Designing a nanobody against a calponin-homology domain

The target is a calponin-homology (CH) domain-containing protein from Euteleostomi: MLLDWCRAKTRGYEHVDIQNFSSSWSDGMAFCALVHHFFPEAFDYSQLSPQDRRRNFEVAFSAAETHAECPQLLDVEDMVRMKEPDWKCVYTYIQEFYRCLVQKGLVKTKKS

The starting nanobody, numbered sequentially like the target, is: EVQLVESGGGLVQAGGSLRLSCVASGITVSDSPLAWYRQPPGNERDWVATIMYGRLYYADSVKGRFTVSRDNAKNTLYLQMNSLEPEDTATYYCWDYDNQIWGQGTLVTVSS

Predicted complex (target, then binder):
Amino acid sequence: MLLDWCRAKTRGYEHVDIQNFSSSWSDGMAFCALVHHFFPEAFDYSQLSPQDRRRNFEVAFSAAETHAECPQLLDVEDMVRMKEPDWKCVYTYIQEFYRCLVQKGLVKTKKS
Amino acid sequence: EVQLVESGGGLVQAGGSLRLSCVASGITVSDSPLAWYRQPPGNERDWVATIMYGRLYYADSVKGRFTVSRDNAKNTLYLQMNSLEPEDTATYYCWDYDNQIWGQGTLVTVSS
């Protein structure tokens, strides 16, 4: 399940406790943690703050696009404006991120 | 069974236009997050455009020249390609995010 995968990959990351595809992603830290897990040299996670939402979205989406070639399917201005992101949009983005990682050989798919 | 069938590819002169079609079965195009990708000869698949939940996203290289639309009655996704350049030469694929399925592709060749 994609949610369990997100939880597993972000275990141990400060400020992150992924419970859903909506409110858990509202401050951008979950995106940063997930991307940082796979690309720890892309940015310094310890320098991020949950209060700096715009920067968090920018850092995560830029790093995912640069290192995973994952298109930015979430608009930073929309994410900042909304208190709680649309779960369908977040889910689709994370699925695309997962697909990009598989294509790059950074995540192994199960057989069948 | 979900199927995506692309068509409309062909040979076109630089500056010309083509419209590609992606006919879907097993899903409802209006309800589904879908994308166009392209694979230039000898290269990986590159993202072109995405339509999801009322939002449209385009790669910078095609922005302003390509337009995604759909015909719900025909359950078909379209890619209108204008001002084509030789760099647009590729096999174009339709992608279904929900089911993680590609179509077979349709070849577009842009001659100078």

All structures and outcomes here are computed, and none has been checked by experiment.

What happens when the binder's arginine 55 goes to serine and aspartate 98 to glycine? The modelled interface deteriorates sharply, and no reliable binding pose emerges. Arg55 in CDR2 forms a salt bridge with the target's Asp78, which short, neutral serine cannot replace. Asp98 in CDR3 only grazes the target's Gln95, though glycine could also loosen that loop.

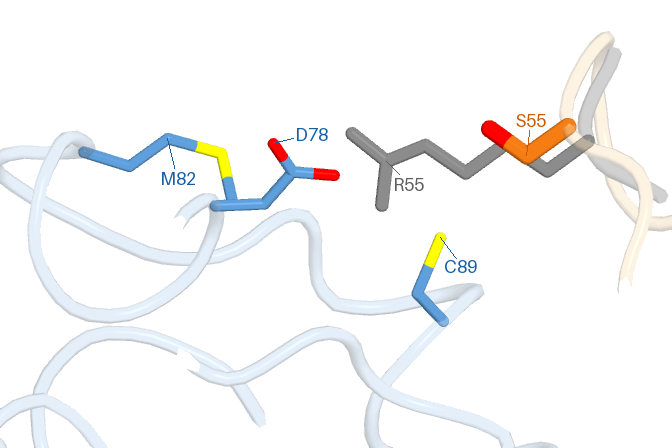
Arginine 55 to serine near the target's Asp78, Met82 and Cys89, with the old side chain gray, the new one orange and target residues blue. Here and below, any dashes link polar atoms that lie close in one sampled model; only those that persist from model to model count as bonds in the text.

How does the starting design take threonine 50 to arginine with tyrosine 53 to valine? The pair is predicted to be very harmful, leaving the pose uncertain. In CDR2, Thr50 rests against the target's Leu73, and Tyr53 against its Lys88 and Cys89. A long, charged arginine may suit the leucine poorly, while valine lacks the ring's reach.

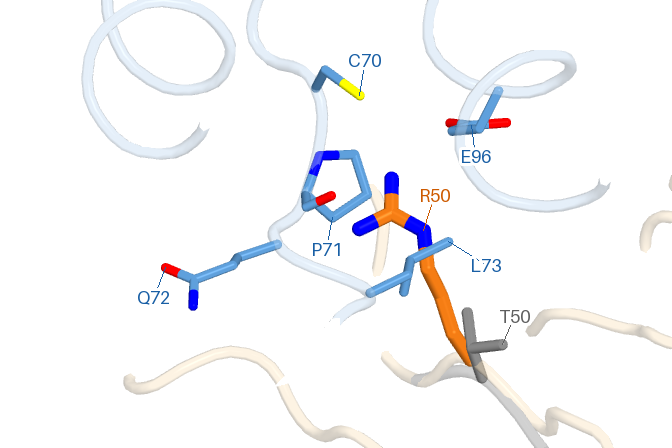
Threonine 50 to arginine, laid onto the earlier pose, near the target's Pro71, Leu73 and Glu96.

What about tyrosine 57 to arginine and tyrosine 97 to leucine? This mutant fares far worse, with no dependable placement. Tyr57 in CDR2 lies against the target's Leu73 and hydrogen-bonds to its backbone. Tyr97 in CDR3 spans the target's Leu73, Thr92 and Glu96, a surface that leucine may be too small to cover. Either swap could be responsible.

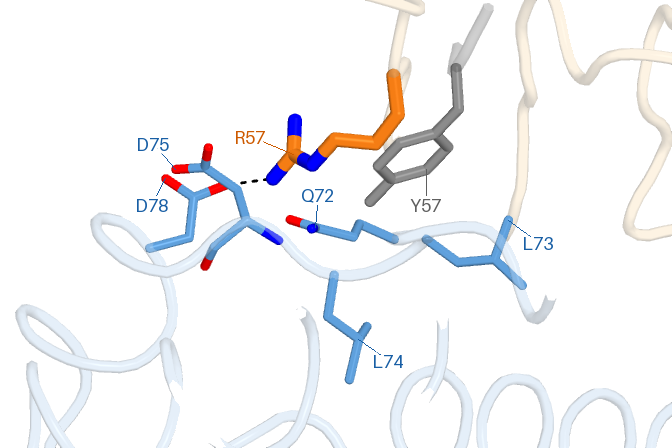
Tyrosine 57 to arginine beside the target's Leu73, Asp75 and Asp78.

Next, what comes of arginine 55 to lysine, tyrosine 57 to asparagine and aspartate 98 to tyrosine? The modelled interface deteriorates badly and the pose is unresolved. Lysine preserves the charge facing the target's Asp78, so suspicion falls more on asparagine, which offers Leu73 little nonpolar surface, or on the new bulk at 98.

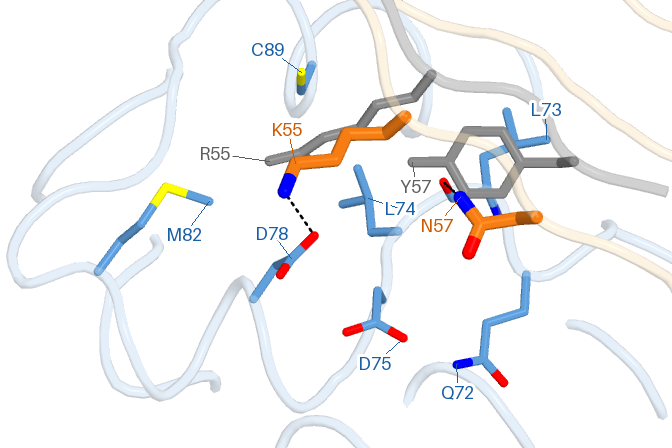
Tyrosine 57 to asparagine and arginine 55 to lysine near the target's Leu73, Asp75 and Asp78.

How do methionine 52 to leucine, arginine 55 to asparagine and tyrosine 97 to glutamate fare together? They are predicted to be very harmful, and the binder finds no convincing position. Met52 in CDR2 touches the target's Cys89 and Thr92, and leucine keeps its hydrophobic character. However, asparagine removes the charge paired with the target's Asp78, and glutamate may be repelled by its Glu96.

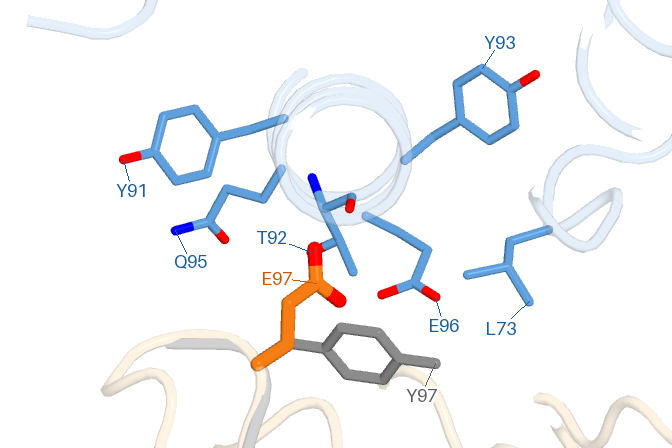
Tyrosine 97 to glutamate, laid onto the earlier pose, near the target's Leu73, Thr92 and Glu96.

What follows from tyrosine 53 to isoleucine, tyrosine 57 to valine and tyrosine 97 to glutamine? The result is far worse than the start, again without a trustworthy pose. These rings cover the target's Lys88, Cys89, Leu73, Thr92 and Glu96 between them, and smaller side chains probably leave gaps.

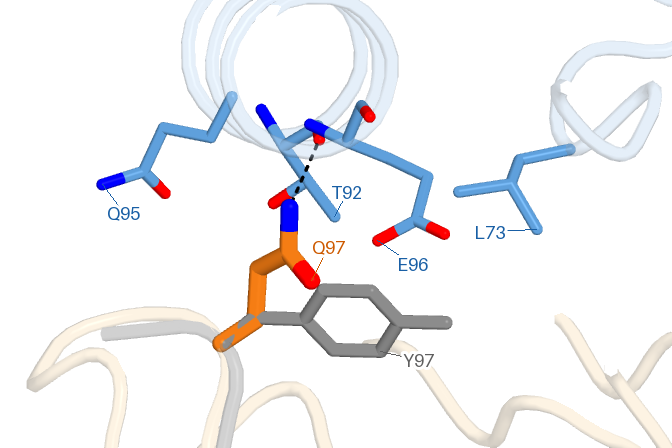
Tyrosine 97 to glutamine beside the target's Leu73, Thr92, Gln95 and Glu96.

What if methionine 52 goes to leucine and arginine 55 to lysine? The modelled interface improves, and this mutant becomes the running best. Leu52 keeps the contact with the target's Thr92 and trades Cys89 for Leu73. Lys55 forms salt bridges with both Asp75 and Asp78, where arginine reached only Asp78. Either could supply the gain. Both swaps appeared in earlier failures, which suggests that their companions did the damage.

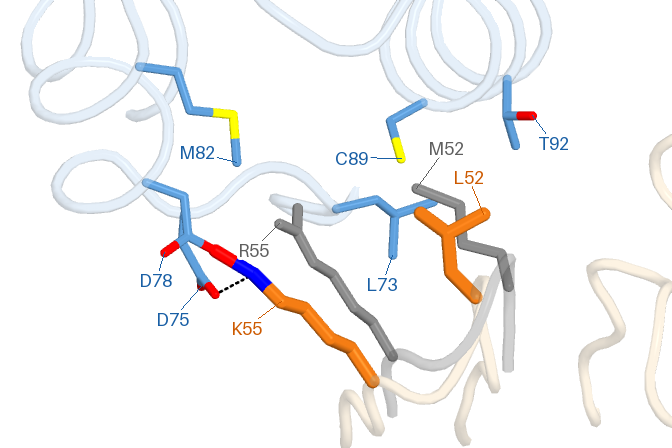
Methionine 52 to leucine and arginine 55 to lysine among the target's Leu73, Asp75, Asp78 and Thr92.

On this new background, what do tryptophan 95 to phenylalanine and tyrosine 97 to aspartate do? The predicted harm is large, and no pose is credible. Trp95 in CDR3 leans on the target's Arg99, and phenylalanine offers a smaller face. Aspartate gives up the ring spanning Leu73 and Thr92 and probably brings like charge near Glu96.

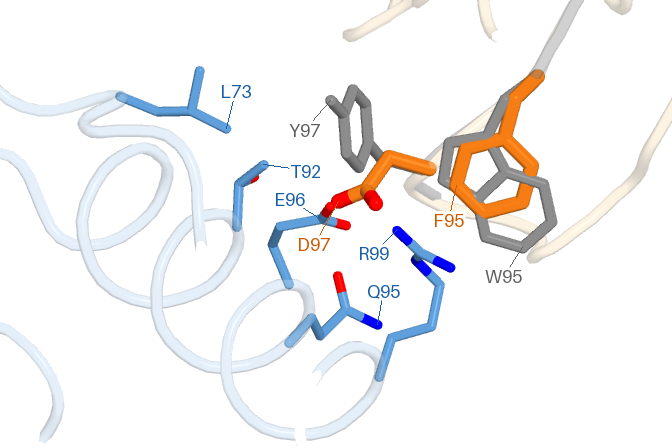
Tyrosine 97 to aspartate and tryptophan 95 to phenylalanine, laid onto the earlier pose, near the target's Leu73, Glu96 and Arg99.

What is the effect of proline 33 to isoleucine with threonine 50 to methionine? The modelled interface deteriorates steeply, leaving the placement in doubt. Pro33 in CDR1 only brushes the target's Thr92, while Thr50 meets its Leu73. Nonpolar replacements look reasonable here, so crowding or an altered loop shape is only a guess.

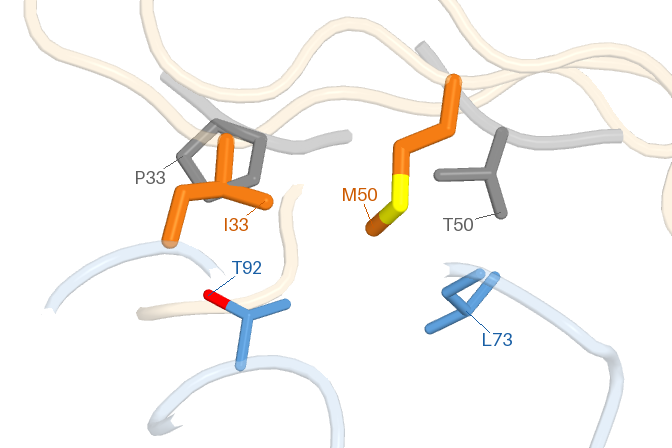
Threonine 50 to methionine and proline 33 to isoleucine near the target's Leu73 and Thr92.

And tyrosine 57 to lysine with aspartate 98 to methionine? The pair is predicted to be helpful and joins the running best. Lys57 loses the backbone hydrogen bond but still lies along the target's Leu73, and adds a salt bridge to Asp75. Asp98 has no steady partner, whereas Met98 settles against the target's Trp87, Lys88 and Tyr91, a largely aromatic patch suited to a flexible nonpolar chain.

Elsewhere, the binder's Tyr53 gains a hydrogen bond to Asp86 and its Gln100 meets Gln95, while Leu52 leaves Leu73. The credit cannot be divided between the swaps.

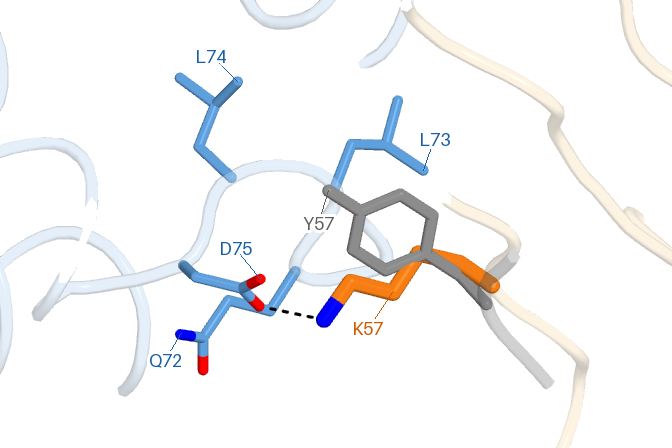
Tyrosine 57 to lysine beside the target's Gln72, Leu73, Leu74 and Asp75.

What happens with tyrosine 53 to arginine and tyrosine 97 to arginine? The mutant falls far below the running best and has no reliable pose. These tyrosines hydrogen-bond to the target's Asp86 and Glu96 respectively, so positive charges might seem suitable. The result suggests that charge cannot stand in for at least one of the rings.

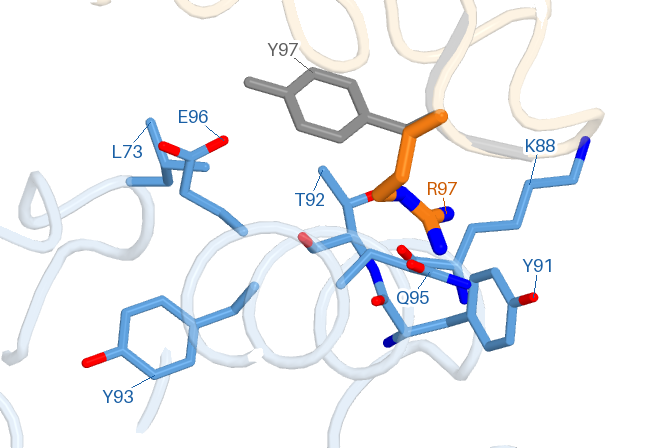
Tyrosine 97 to arginine, laid onto the earlier pose, near the target's Leu73, Thr92 and Glu96.

How about threonine 50 to glutamine and tyrosine 53 to asparagine? The modelled interface deteriorates greatly. Gln50 stays against the target's Leu73 and adds a hydrogen bond to its backbone. Asn53 keeps the bond to Asp86 but loses the ring's packing against Asp86, Lys88 and Cys89. The binder's Tyr37 also loses its bond to Arg99. New hydrogen bonds, including others from Lys57 and Gln100, apparently fail to compensate.

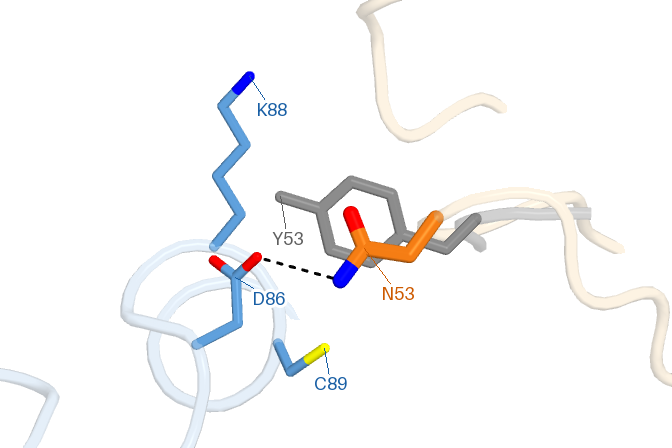
Tyrosine 53 to asparagine beside the target's Asp86, Lys88 and Cys89.

What results from aspartate 31 to glutamate and threonine 50 to valine? The pair is predicted to be harmful, though less so than the previous one. Residue 31 in CDR1 still just grazes the target's Lys88, and valine meets Leu73 as threonine does. The contacts do not explain the decline.

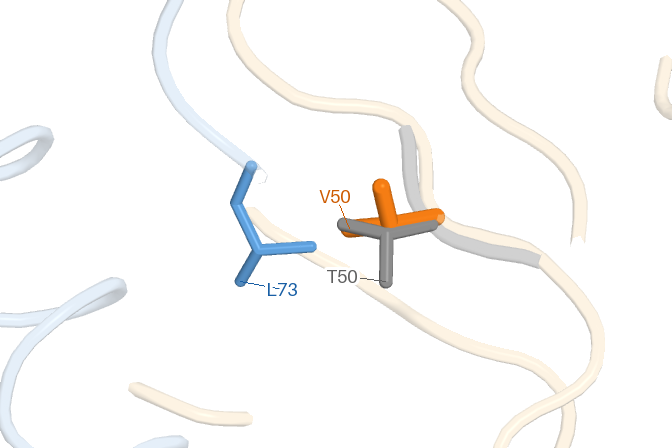
Threonine 50 to valine next to the target's Leu73.

Where do tyrosine 97 to glutamine and glutamine 100 to aspartate lead? The modelled interface deteriorates by a wide margin. Gln97 retains the target's Thr92 and gains a backbone-mediated hydrogen bond with Gln95, but loses Leu73 and Glu96. The shorter Asp100 in CDR3 hardly reaches Gln95. The binder's Trp95 regains contact with Arg99, yet the lost coverage seems to matter more.

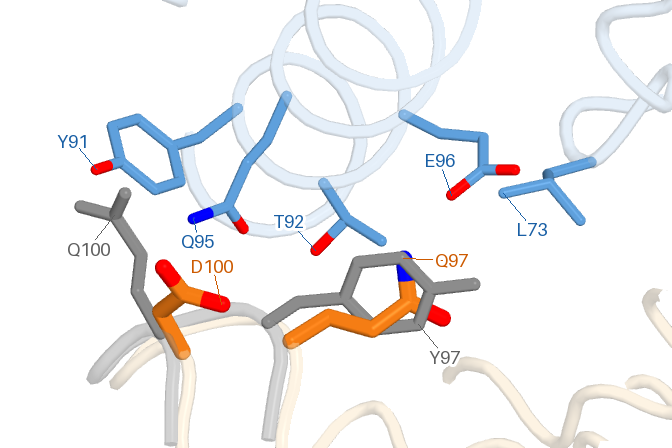
Tyrosine 97 to glutamine and glutamine 100 to aspartate near the target's Leu73, Thr92, Gln95 and Glu96.

What do serine 30 to arginine, glycine 54 to aspartate and glutamine 100 to valine achieve? Together they are predicted to be helpful, and all enter the running best. Positions 30 in CDR1 and 54 in CDR2 have no steady target contact before or after, and Val100 only skims the target's Gln95.

The gains lie elsewhere: the binder's Asp31 backbone bonds to Lys88, Pro33 meets that same lysine as Met98 leaves it, and Tyr97 adds a backbone-mediated bond with Gln95. The loops may sit differently, but no single swap can be credited.

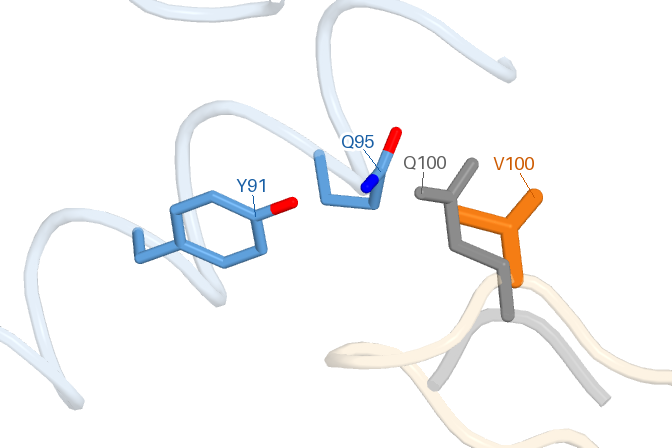
Glutamine 100 to valine near the target's Tyr91 and Gln95.

What happens when proline 33 goes to aspartate and tyrosine 97 to serine? The prediction is of severe harm. Both new residues hydrogen-bond to the target's Thr92, but Asp33 loses Lys88, which Met98 picks up, and Ser97 loses Leu73 and Glu96. Small polar groups seem a poor exchange for broad packing.

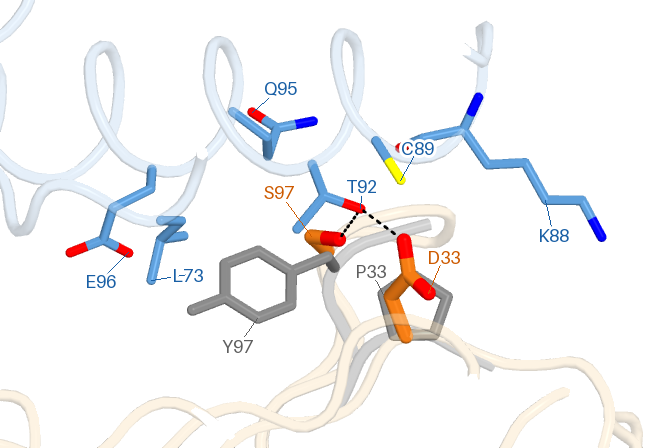
Tyrosine 97 to serine and proline 33 to aspartate near the target's Leu73, Lys88, Thr92 and Glu96.

The overall best carries Arg30, Leu52, Asp54, Lys55, Lys57, Met98 and Val100, and its confidently modelled interface is far better than the start's: EVQLVESGGGLVQAGGSLRLSCVASGITVRDSPLAWYRQPPGNERDWVATILYDKLKYADSVKGRFTVSRDNAKNTLYLQMNSLEPEDTATYYCWDYMNVIWGQGTLVTVSS

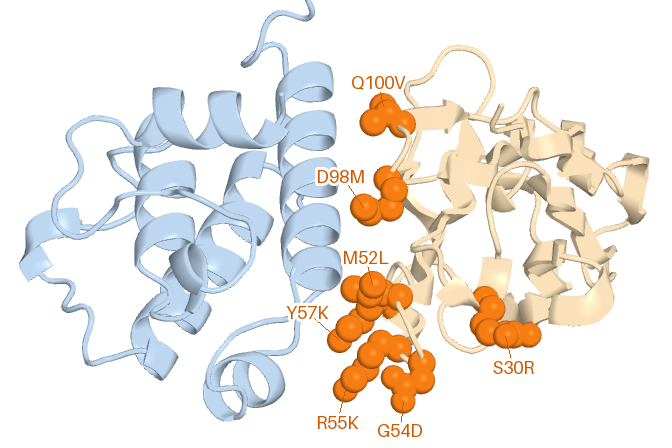
The final complex, with the target pale blue, the binder pale orange and side chains that differ from the start as orange spheres.

The predictions favor a binder that surrounds the target's Leu73, here with Trp47, Thr50, Lys57 and Tyr97. They favor lysines at binder positions 55 and 57 facing the acidic Asp75 and Asp78, and nonpolar chains at 52, against Cys89 and Thr92, and at 98, against Trp87 and Tyr91. Tyrosine suits 53 and 97, where it combines packing with hydrogen bonds to Asp86 and Glu96. The binder's Tyr37, Trp95 and Trp102 gather around the target's Arg99, while its Glu44 and Arg45 bond to Gln103.

The predictions argue against replacing Tyr53, Tyr97, Thr50 or Pro33, removing the charge at 55, or trading packed surface for isolated hydrogen bonds. Since every mutant combines swaps, these preferences remain inferences.